# Recognizing an acidic helical face with a nanobody

A helical surface lined with carboxylates is an awkward thing to bind. Each acid that a partner covers loses water and needs a hydrogen bond or a positive charge in return, while the hydrophobic side chains between the acids call for close, nonpolar contact. A cyclodeaminase/cyclohydrolase domain-containing protein from Petrotogaceae poses this problem to a 118-residue nanobody.

Target sequence: MYKNMSFKEILNEISSTDPAPAGGTVTALVGALASALGYMVANYTISNGNDKDYENTLEVALENLIDIKEKLMEYAEESSKYVERIENIKEGEDKDKSLTAAAVFSFNIAKTCYSILKNCFTIYKYGNPVLKPEAKITCYLAWAALNSAIISVEANLEKINKTEEKENLLNDTIEFKNEADSLLKELKEEIKN

Starting nanobody: QVQLVESGGGLVQPGGSLRLSCVASGFTDENYLMNWFRQAPGKEREFVAGVRNKTGNTYYADSVKGRFTVSRDDAKNTVYLQMNSLKPEDTGVYYCKRLDVRTPYSLWGQGTQVTVSS

Modelled complex:
């Protein structure tokens, strides 16, 4: 279980030639790191005095970000199980079912990373000015994790025979990417270099 | 050890009211949040409302603001969620959660079912 491993041990496992942990685990861990950093920005801001007008918004962001971090840590563990199942498919087993489940799982990671991006507005705009760099880093890492999760969705779907379920998920993915791109554009305007 | 026990769930008609309770056992003088989350069938769990124990400040998700109220009774180590003007989309399992803010650690209750249906 990755939650009981040192960071060095996790990195060594990722660097191995074993099929897991792989890209899905890495994506979830990057998202968890982003969420942890965003949590710190909100927590520091509230603890060191903030504008009372934004206290509710910051508290909501704080709770969202720690919940997201916890979810992504769980997803990092769960991701390896999907990889192992696909690697150990026996003759006669439904490969498309396993690949579909993996794609849906990766899509859930993507949606969870999108939630970090939504909270980036709050921590950047209303967070303590000393921590604006940390808020920016949170945004960039969440964006990277979101896009990495979409790569995993697409990679799994590409391997599936054409079915109505595959087409529905492809359409959902396209709509989600458009929504995420719109949010990212808005965030980039807010956090200008 | 802190344990969280939710109660007060049930079936209610749209427009109705329900009050959930979360009883915490254990020491609680530290800086922590007591929060309510909910999970609808087929959806991810979402934050609903909470209170910061040290200050008593309450905070709410936009979807419930004005309809739900968090309160507490420190003598009973109990946090309440008063849910008014209930809608079918409020249906789900409601979880109580304690977050230790300083070294973040979350403790979850087992959940209580709320169903809003005619």
């Amino acid at each position: 279980m990755y939650k009981n491993m040192s960071f060095k041990e996790i990195l060594n496992e990722i660097s191995s030639t074993d099929p897991a942990p792989a890209g899905g685990t890495v994506t979830a861990l990057v998202g968890a790191l982003a969420s942890a950093l965003g949590y710190m920005v909100a927590n520091y801001t509230i603890s060191n005095g903030n504008d009372k007008d934004y206290e509710n918004t910051l508290e909501v962001a704080l709770e969202n970000l720690i919940d997201i971090k916890e979810k992504l840590m769980e997803y990092a563990e769960e991701s390896s199980k999907y990889v192992e199942r696909i690697e150990n498919i026996k003759e006669g087993e439904d490969k498309d079912k396993s690949l579909t489940a993996a794609a849906v799982f990766s899509f859930n990671i993507a949606k969870t990373c999108y939630s970090i991006l939504k909270n980036c507005f709050t921590i950047y705009k209303y967070g303590n000015p000393v921590l604006k760099p940390e808020a920016k880093i949170t945004c960039y890492l969440a964006w990277a994790a979101l896009n990495s999760a979409i790569i995993s969705v697409e990679a799994n779907l590409e391997k599936i025979n054409k079915t109505e379920e595959k087409e529905n998920l492809l359409n959902d993915t396209i709509e989600f990417k458009n929504e995420a791109d719109s949010l990212l554009k808005e965030l980039k305007e807010e956090i200008k270099n | 050890q802190v344990q969280l026990v939710e109660s007060g769930g049930g079936l209610v008609q749209p427009g109705g009211s329900l009050r959930l309770s979360c009883v915490a056992s254990g020491f609680t003088d530290e800086n922590y949040l007591m929060n309510w989350f909910r999970q609808a069938p087929g959806k991810e769990r979402e934050f609903v409302a909470g209170v910061r124990n040290k200050t008593g400040n309450t905070y709410y998700a936009d979807s419930v603001k004005g309809r739900f109220t968090v309160s507490r009774d420190d003598a009973k180590n109990t946090v309440y969620l008063q849910m008014n003007s209930l809608k079918p989309e409020d249906t789900g399992v409601y979880y109580c959660k304690r977050l230790d803010v300083r070294t973040p650690y979350s403790l979850w209750g087992q959940g209580t079912q709320v169903t809003v249906s005619s």

Numbering runs sequentially along each chain, without an antibody scheme. All structures and binding effects here are computed, and none is measured.

The target presents Glu55, Glu59, Glu63, Asp67 and Glu70, interspersed with Val60, Leu62 and Ile66, with Tyr39 nearby. The nanobody meets this face with its three CDR loops and with framework residues, including Phe37, Arg45 and Phe47. Each mutant is built on the best design so far, the incumbent, and compared with it. Edited residues always belong to the nanobody, and the partners they touch belong to the target.

## Around the target's Glu63 and Glu59

The first mutant is L33H/L99N/S106T. Leu33 in CDR1 only grazes Glu59, Leu62 and Glu63; in CDR3, Leu99 rests on Ile66 and Ser106 hydrogen-bonds to Glu70. The predicted effect is stronger binding, and the mutant becomes the incumbent. His33 and Asn99 both hydrogen-bond to Glu63, with His33 also contacting Leu62 and Asn99 bonding to Tyr39. Thr106 keeps the Glu70 bond and adds packing. Polar partners probably suit a covered carboxylate better than leucines do, though the credit is shared among the edits.

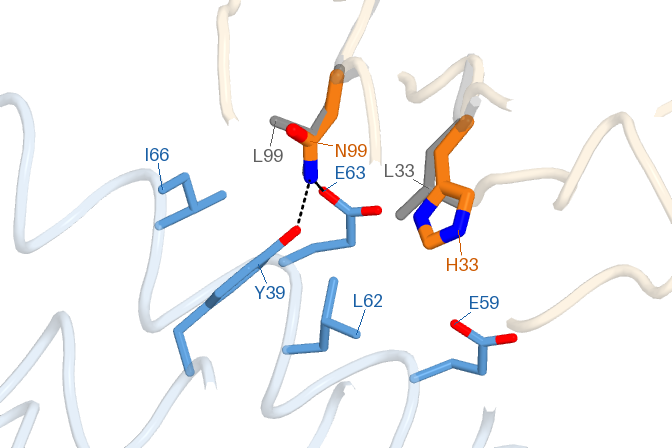
L99N and L33H near the target's Tyr39, Glu63 and Ile66, with old side chains gray, new ones orange and target residues blue. Only one of the repeated predictions is pictured each time, with dashes for its possible hydrogen bonds; the text follows the consensus of the predictions, so the two can differ.

In N57H/Y59H/P104L, CDR2 gives up Asn57, which hydrogen-bonds to Glu55, and Tyr59, which lies across Asn56, Glu59 and Glu63 and bonds to the last. Pro104 in CDR3 sits against Tyr39. In the model, these edits seem to hurt binding badly. His57 hardly reaches Glu55, His59 misses Glu63, and the nanobody's Asn99 loses its hydrogen bonds. Leu104 adds contact with Ile66, apparently too little to offset the polar losses.

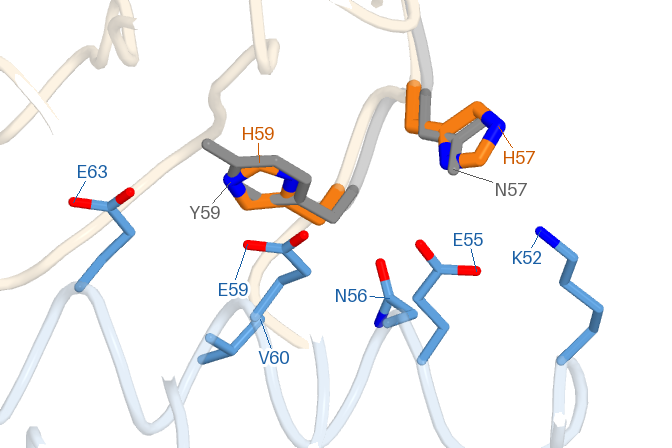
Y59H and N57H beside the target's Glu55, Asn56, Glu59 and Glu63.

Y59H/N99F/T106I replaces Tyr59 and Asn99, both hydrogen-bonded to Glu63, along with Thr106, bonded to Glu70. When it is modeled, the complex is severely destabilized. No reliable binding mode emerges, so new contacts cannot be read, but phenylalanine and isoleucine have no side-chain donor to offer an acid.

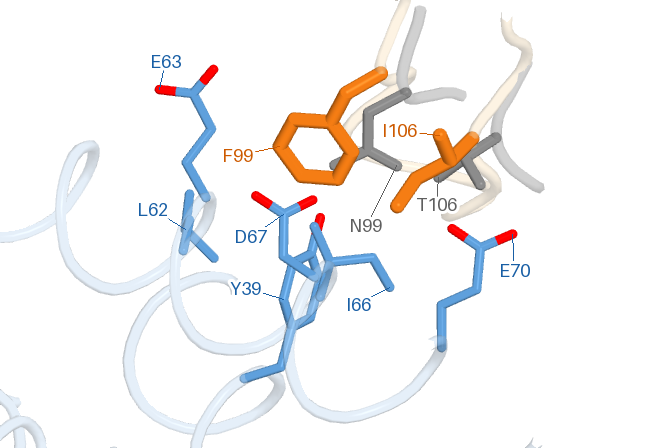
N99F and T106I with the target's Tyr39, Glu63, Ile66 and Glu70.

R52S/Y59R/K97Y changes Tyr59 together with two salt-bridging residues: Arg52 in CDR2, paired with Glu59, and Lys97 in CDR3, paired with Glu70. The nanobody is predicted to rank far below the incumbent, and its placement is uncertain. A new arginine at 59 presumably cannot make up for the lost ring and the charges removed elsewhere.

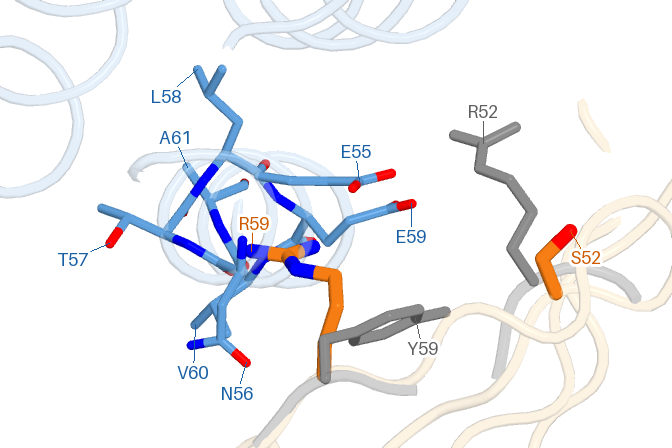
Y59R and R52S, overlaid on the incumbent's pose, near the target's Glu55, Asn56 and Glu59.

## CDR3 between the target's Tyr39 and Glu70

In N53W/T58V/P104G, Asn53 in CDR2 has no steady partner, Thr58 just brushes Asn56, and Pro104 leans on Tyr39. The predicted effect is stronger binding, and this mutant takes over as incumbent. Trp53 finds no lasting contact, Val58 stays peripheral, and Gly104 only skims Tyr39, Ile66 and Lys69. The nanobody's Asn57 gains packing against Glu55, while its Tyr59 loses the bond to Glu63. These contacts do not explain the gain, although glycine might let CDR3 settle more easily.

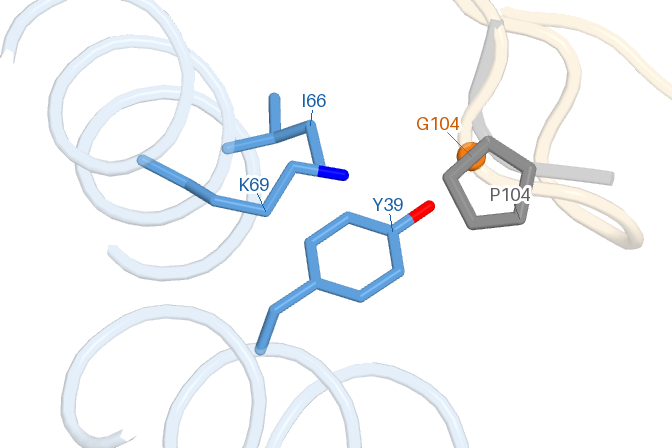
P104G beside the target's Tyr39, Ile66 and Lys69.

H33L/N99L/T106S restores three starting residues, replacing His33 and Asn99, which bond to Glu63, and Thr106, which bonds to Glu70. The reversal seems, by computation, to hurt binding greatly. Leu33 makes only glancing contact, Leu99 returns to Ile66, and Ser106 keeps the hydrogen bond without the packing. The nanobody's Lys97 switches from Glu70 to Glu63. The polar trio is thus favored in a second background, plausibly because it satisfies Glu63 better.

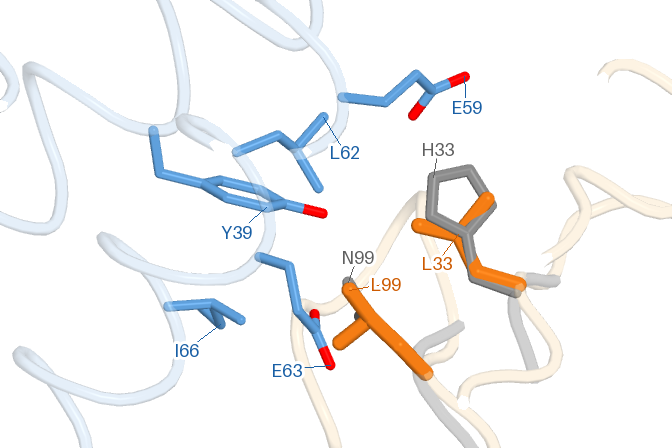
N99L and H33L around the target's Leu62, Glu63 and Ile66.

N99L/R102K/T106E again removes the Asn99 bond to Glu63 and the Thr106 bond to Glu70, and changes Arg102, which has no stable partner. The modeled complex is destabilized. Leu99 contacts Ile66 and Lys102 remains free, while Glu106 sits close to Asp67 and Glu70. The nanobody's Arg45 and Lys97 both lose their bridges to Glu70, consistent with an added acid disturbing this charged patch.

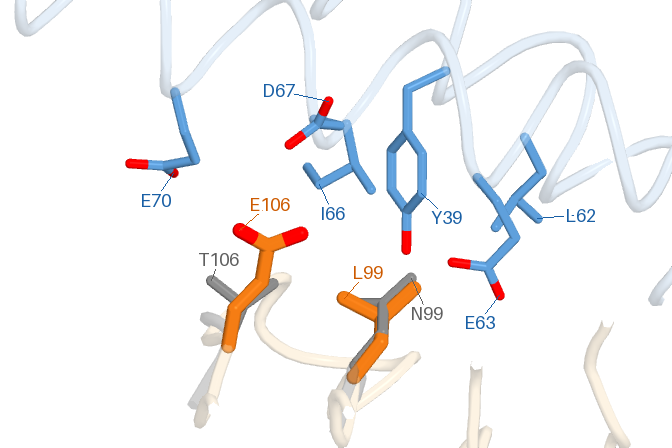
N99L and T106E with the target's Glu63, Ile66, Asp67 and Glu70.

## CDR2 along the target's Glu55 to Glu63

N57V/V58L/T106V alters Asn57, which now touches Glu55 and bonds to Glu59, the peripheral Val58 near Asn56, and Thr106 at Glu70. The nanobody is expected to rank far below the incumbent. Leu58 remains marginal, and the valines keep contact with Glu55 and Glu70 but cannot hydrogen-bond. With the bridges from Arg45 and Lys97 to Glu70 also gone, the target's acids are probably left short of polar partners.

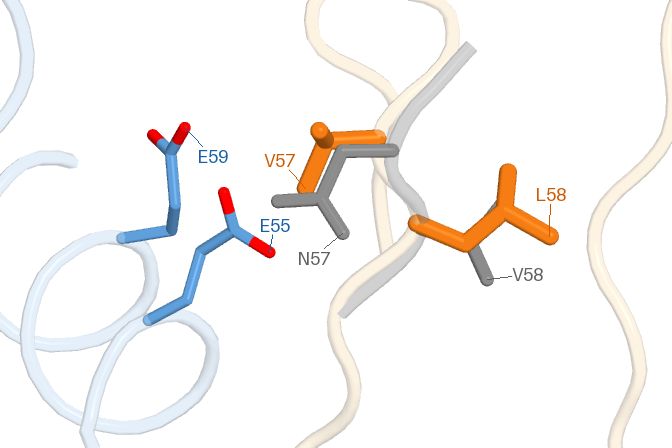
N57V and V58L near the target's Glu55 and Glu59.

In Y59I/G104R/T106S, Tyr59 spans Asn56, Glu59, Val60 and Glu63, Gly104 hovers near Tyr39, and Thr106 meets Glu70. The expected effect is much weaker binding. Arg104 gains a hydrogen bond to Tyr39 and Ser106 keeps one to Glu70, but Ile59 reaches only Glu59, and the nanobody's His33 loses packing. A short, branched side chain seems a poor substitute for a ring lying along the helix.

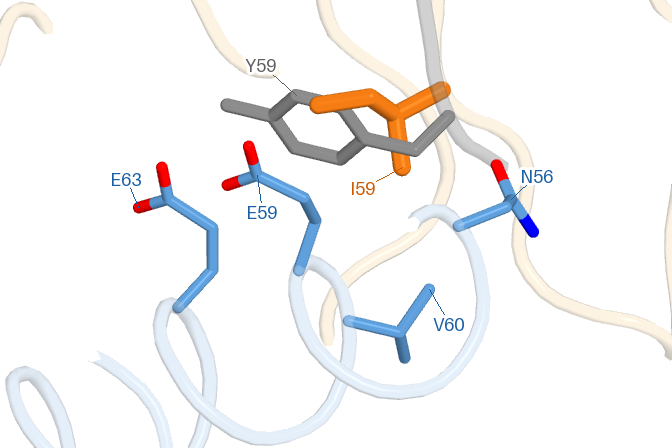
Y59I against the target's Asn56, Glu59, Val60 and Glu63.

R52L/Y59W/G104S changes the same broad Tyr59 contact, the Arg52 bridge to Glu59, and the lightly engaged Gly104. The model suggests that this hurts binding. Leu52 has no steady partner and Ser104 remains marginal, but Trp59 still covers Asn56, Glu59 and Val60. A large ring may limit the damage, leaving the missing salt bridge as a plausible cost.

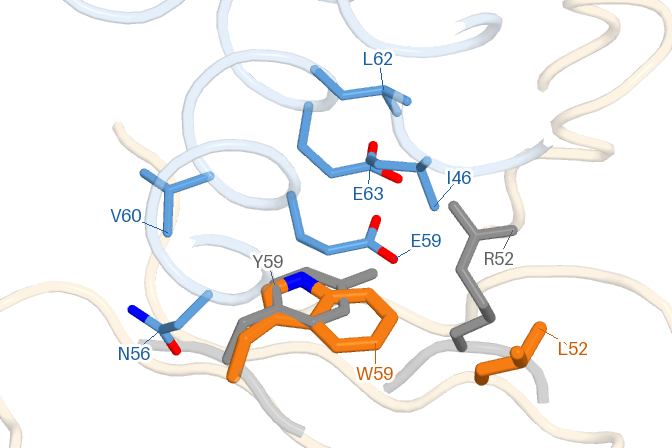
Y59W and R52L near the target's Asn56, Glu59, Val60 and Glu63.

N35I/N57K/Y59N replaces Asn35 in CDR1, bonded to Glu63, Asn57, bonded to Glu59, and the Tyr59 ring. When it is modeled, the complex is strongly destabilized, with no dependable docking arrangement. Isoleucine would put hydrocarbon against Glu63, and asparagine would cover less of the helix than tyrosine; either could contribute.

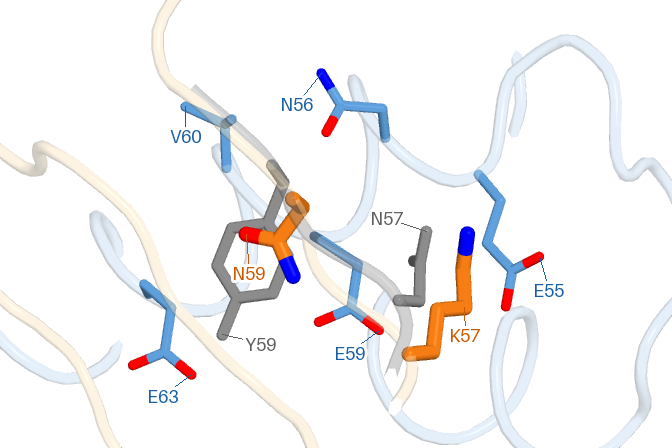
Y59N and N57K alongside the target's Glu55, Asn56, Glu59 and Glu63.

## Partners for the target's Glu59, Glu63 and Glu70

R52L/N99M/T106N touches the whole acidic row, through Arg52 at Glu59, Asn99 at Glu63 and Thr106 at Glu70. The mutant is predicted to rank far below the incumbent and cannot be placed with confidence. R52L appeared earlier in a milder loss, which hints that changing the CDR3 partners as well compounds the harm.

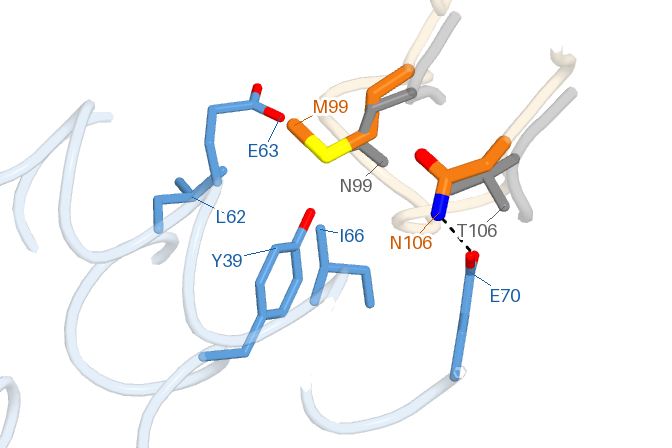
N99M and T106N with the target's Tyr39, Glu63, Ile66 and Glu70.

R52Y/Y59K/K97L removes the Arg52 bridge to Glu59, the Lys97 bridge to Glu70 and the Tyr59 contact along the helix. The computed effect is far weaker binding, and the model settles on no clear geometry. As with R52S/Y59R/K97Y, the location of a positive charge appears to matter: one at 59 does not rescue the design.

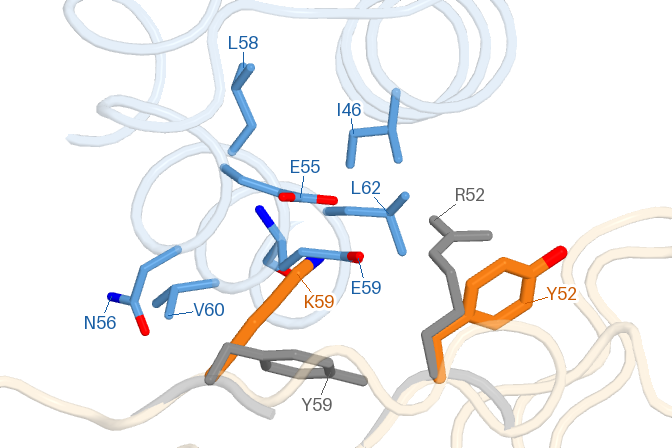
Y59K and R52Y, overlaid on the incumbent's pose, near the target's Glu55, Asn56 and Glu59.

In R52K/D100A/T106L, Arg52 pairs with Glu59, Asp100 in CDR3 grazes Tyr39, and Thr106 bonds to Glu70. The combination seems binding-neutral in the model, and the incumbent stays. Lys52 bridges both Glu55 and Glu59, Ala100 has no steady contact, and Leu106 lies against Ile66 and Glu70. Lysine can apparently stand in for arginine, and the hydroxyl at 106 is dispensable here, perhaps offset by wider packing or the added bridge.

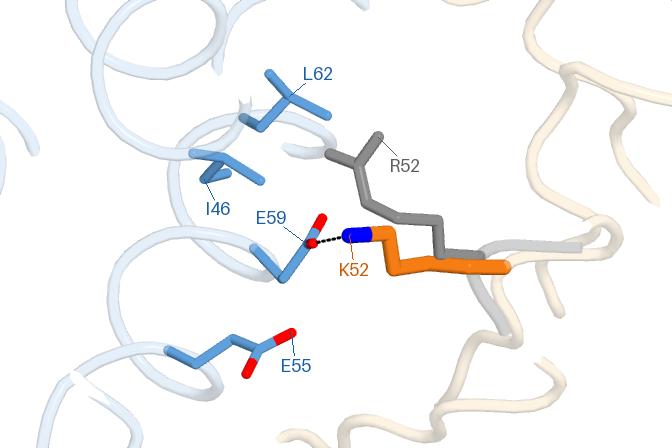
R52K among the target's Ile46, Glu55, Glu59 and Leu62.

## The rim and its neighboring contacts

D29I/E30S/D100E changes Asp29 and Glu30 in CDR1, neither in steady contact, and Asp100 at the edge of Tyr39. When it is modeled, the complex is stabilized, and these edits are carried forward. None of the new side chains gains a partner. Instead, the nanobody's His33 shifts from Glu63 to Glu59, its Lys97 bridges Glu63, and its Asn99 fits against that same acid. Shedding two negative charges may ease the approach to an acidic target, though direct contacts do not establish this.

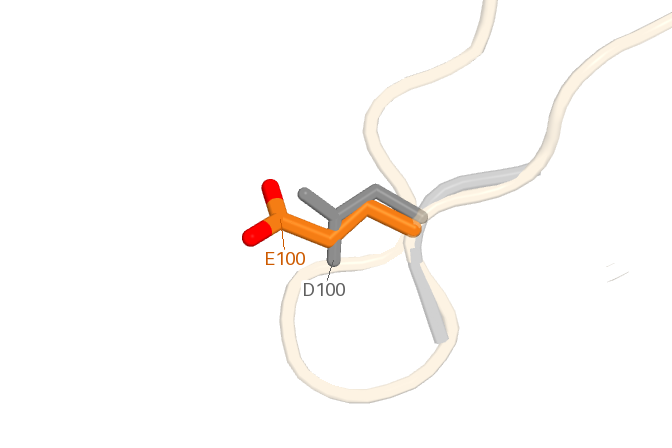
D100E, with no target residue close enough to be drawn.

Y59S/E100R/T106S alters Tyr59, now resting on Asn56 and Glu59, Glu100 near Tyr39, and Thr106 at Glu70. The nanobody is expected to rank far below the incumbent, with no trustworthy pose. A more positive net charge is evidently not enough, possibly because serine leaves the tyrosine's patch uncovered.

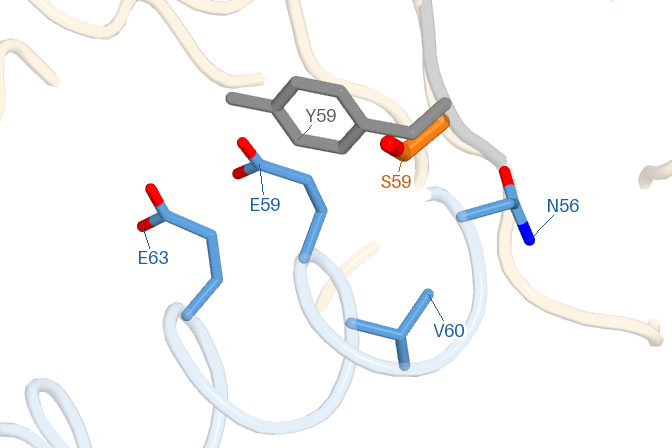
Y59S facing the target's Asn56, Glu59, Val60 and Glu63.

K97R/V101L/T106Y lies wholly in CDR3, where Lys97 bridges Glu63, the Val101 backbone bonds to Tyr39 and Asn43, and Thr106 bonds to Glu70. The predicted effect is much weaker binding. Arg97 bridges Glu63, Asp67 and Glu70, yet Leu101 loses the bond to Tyr39 and Tyr106 touches Glu70 without bonding. Three bulkier residues may strain the loop; in any case, extra salt bridges do not guarantee a better prediction.

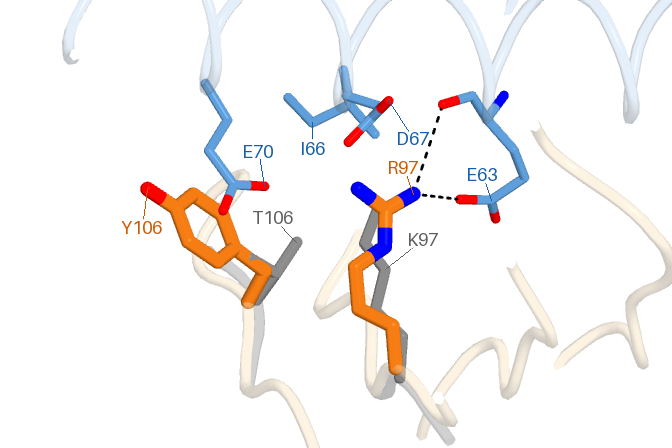
K97R and T106Y with the target's Glu63, Ile66, Asp67 and Glu70.

R52V/Y59L/T106M replaces Arg52 at Glu59, Tyr59 over Asn56 and Glu59, and Thr106 at Glu70. Computationally, it seems to hurt binding severely, and no convincing complex forms. Three nonpolar side chains probably cannot repay the acids for the water they displace.

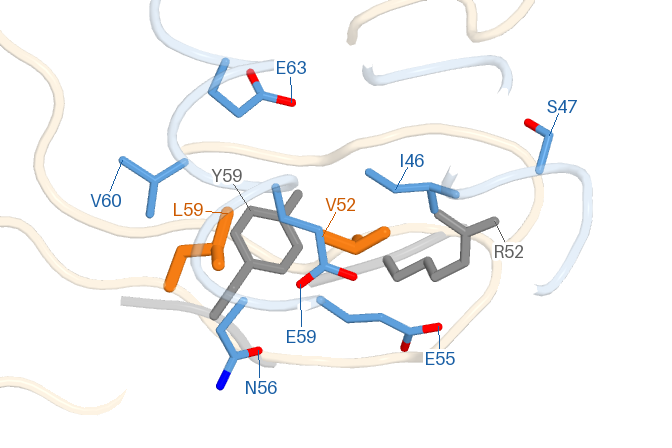
Y59L and R52V near the target's Glu55, Asn56, Glu59 and Glu63.

## What the acidic face asks of a binder

The best design combines L33H/L99N/S106T, N53W/T58V/P104G and D29I/E30S/D100E. It is predicted to bind far better than the starting nanobody, with a confidently modeled interface.

Final nanobody: QVQLVESGGGLVQPGGSLRLSCVASGFTISNYHMNWFRQAPGKEREFVAGVRWKTGNVYYADSVKGRFTVSRDDAKNTVYLQMNSLKPEDTGVYYCKRNEVRTGYTLWGQGTQVTVSS

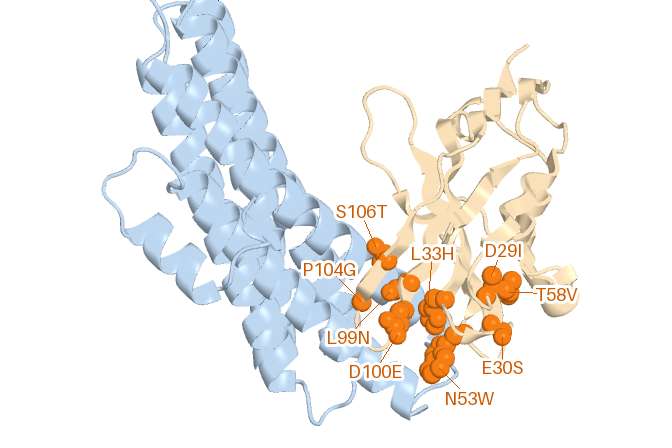
The whole final complex, with the target pale blue, the nanobody pale orange and side chains that differ from the start as orange spheres.

The predictions favor well-placed partners for the target's acids. Glu63 is central, met by the nanobody's Asn35, Lys97 and Asn99. Glu59 takes a hydrogen bond from His33 and a positive charge from position 52, either arginine or, in one mutant, lysine. Thr106 serves Glu70, although leucine is tolerated in one combination, and the Val101 backbone holds the target's Tyr39 and Asn43.

Around these, the favored design keeps tyrosine at 59. Every mutant that replaces it fares worse, tryptophan least so, though always alongside other edits. The untested framework contacts also persist: the nanobody's Phe37 and Phe47 cover the helix, Arg45 pairs with Asp67 and Glu70, and Glu44 pairs with Lys71.

The predictions lean toward glycine at 104 and fewer acids in CDR1, neither tested alone. They argue against an acid at 106, hydrophobic residues at 35 or 99, loss of the charges at 52 and 97, and adding positive charge or bulk at the expense of established contacts.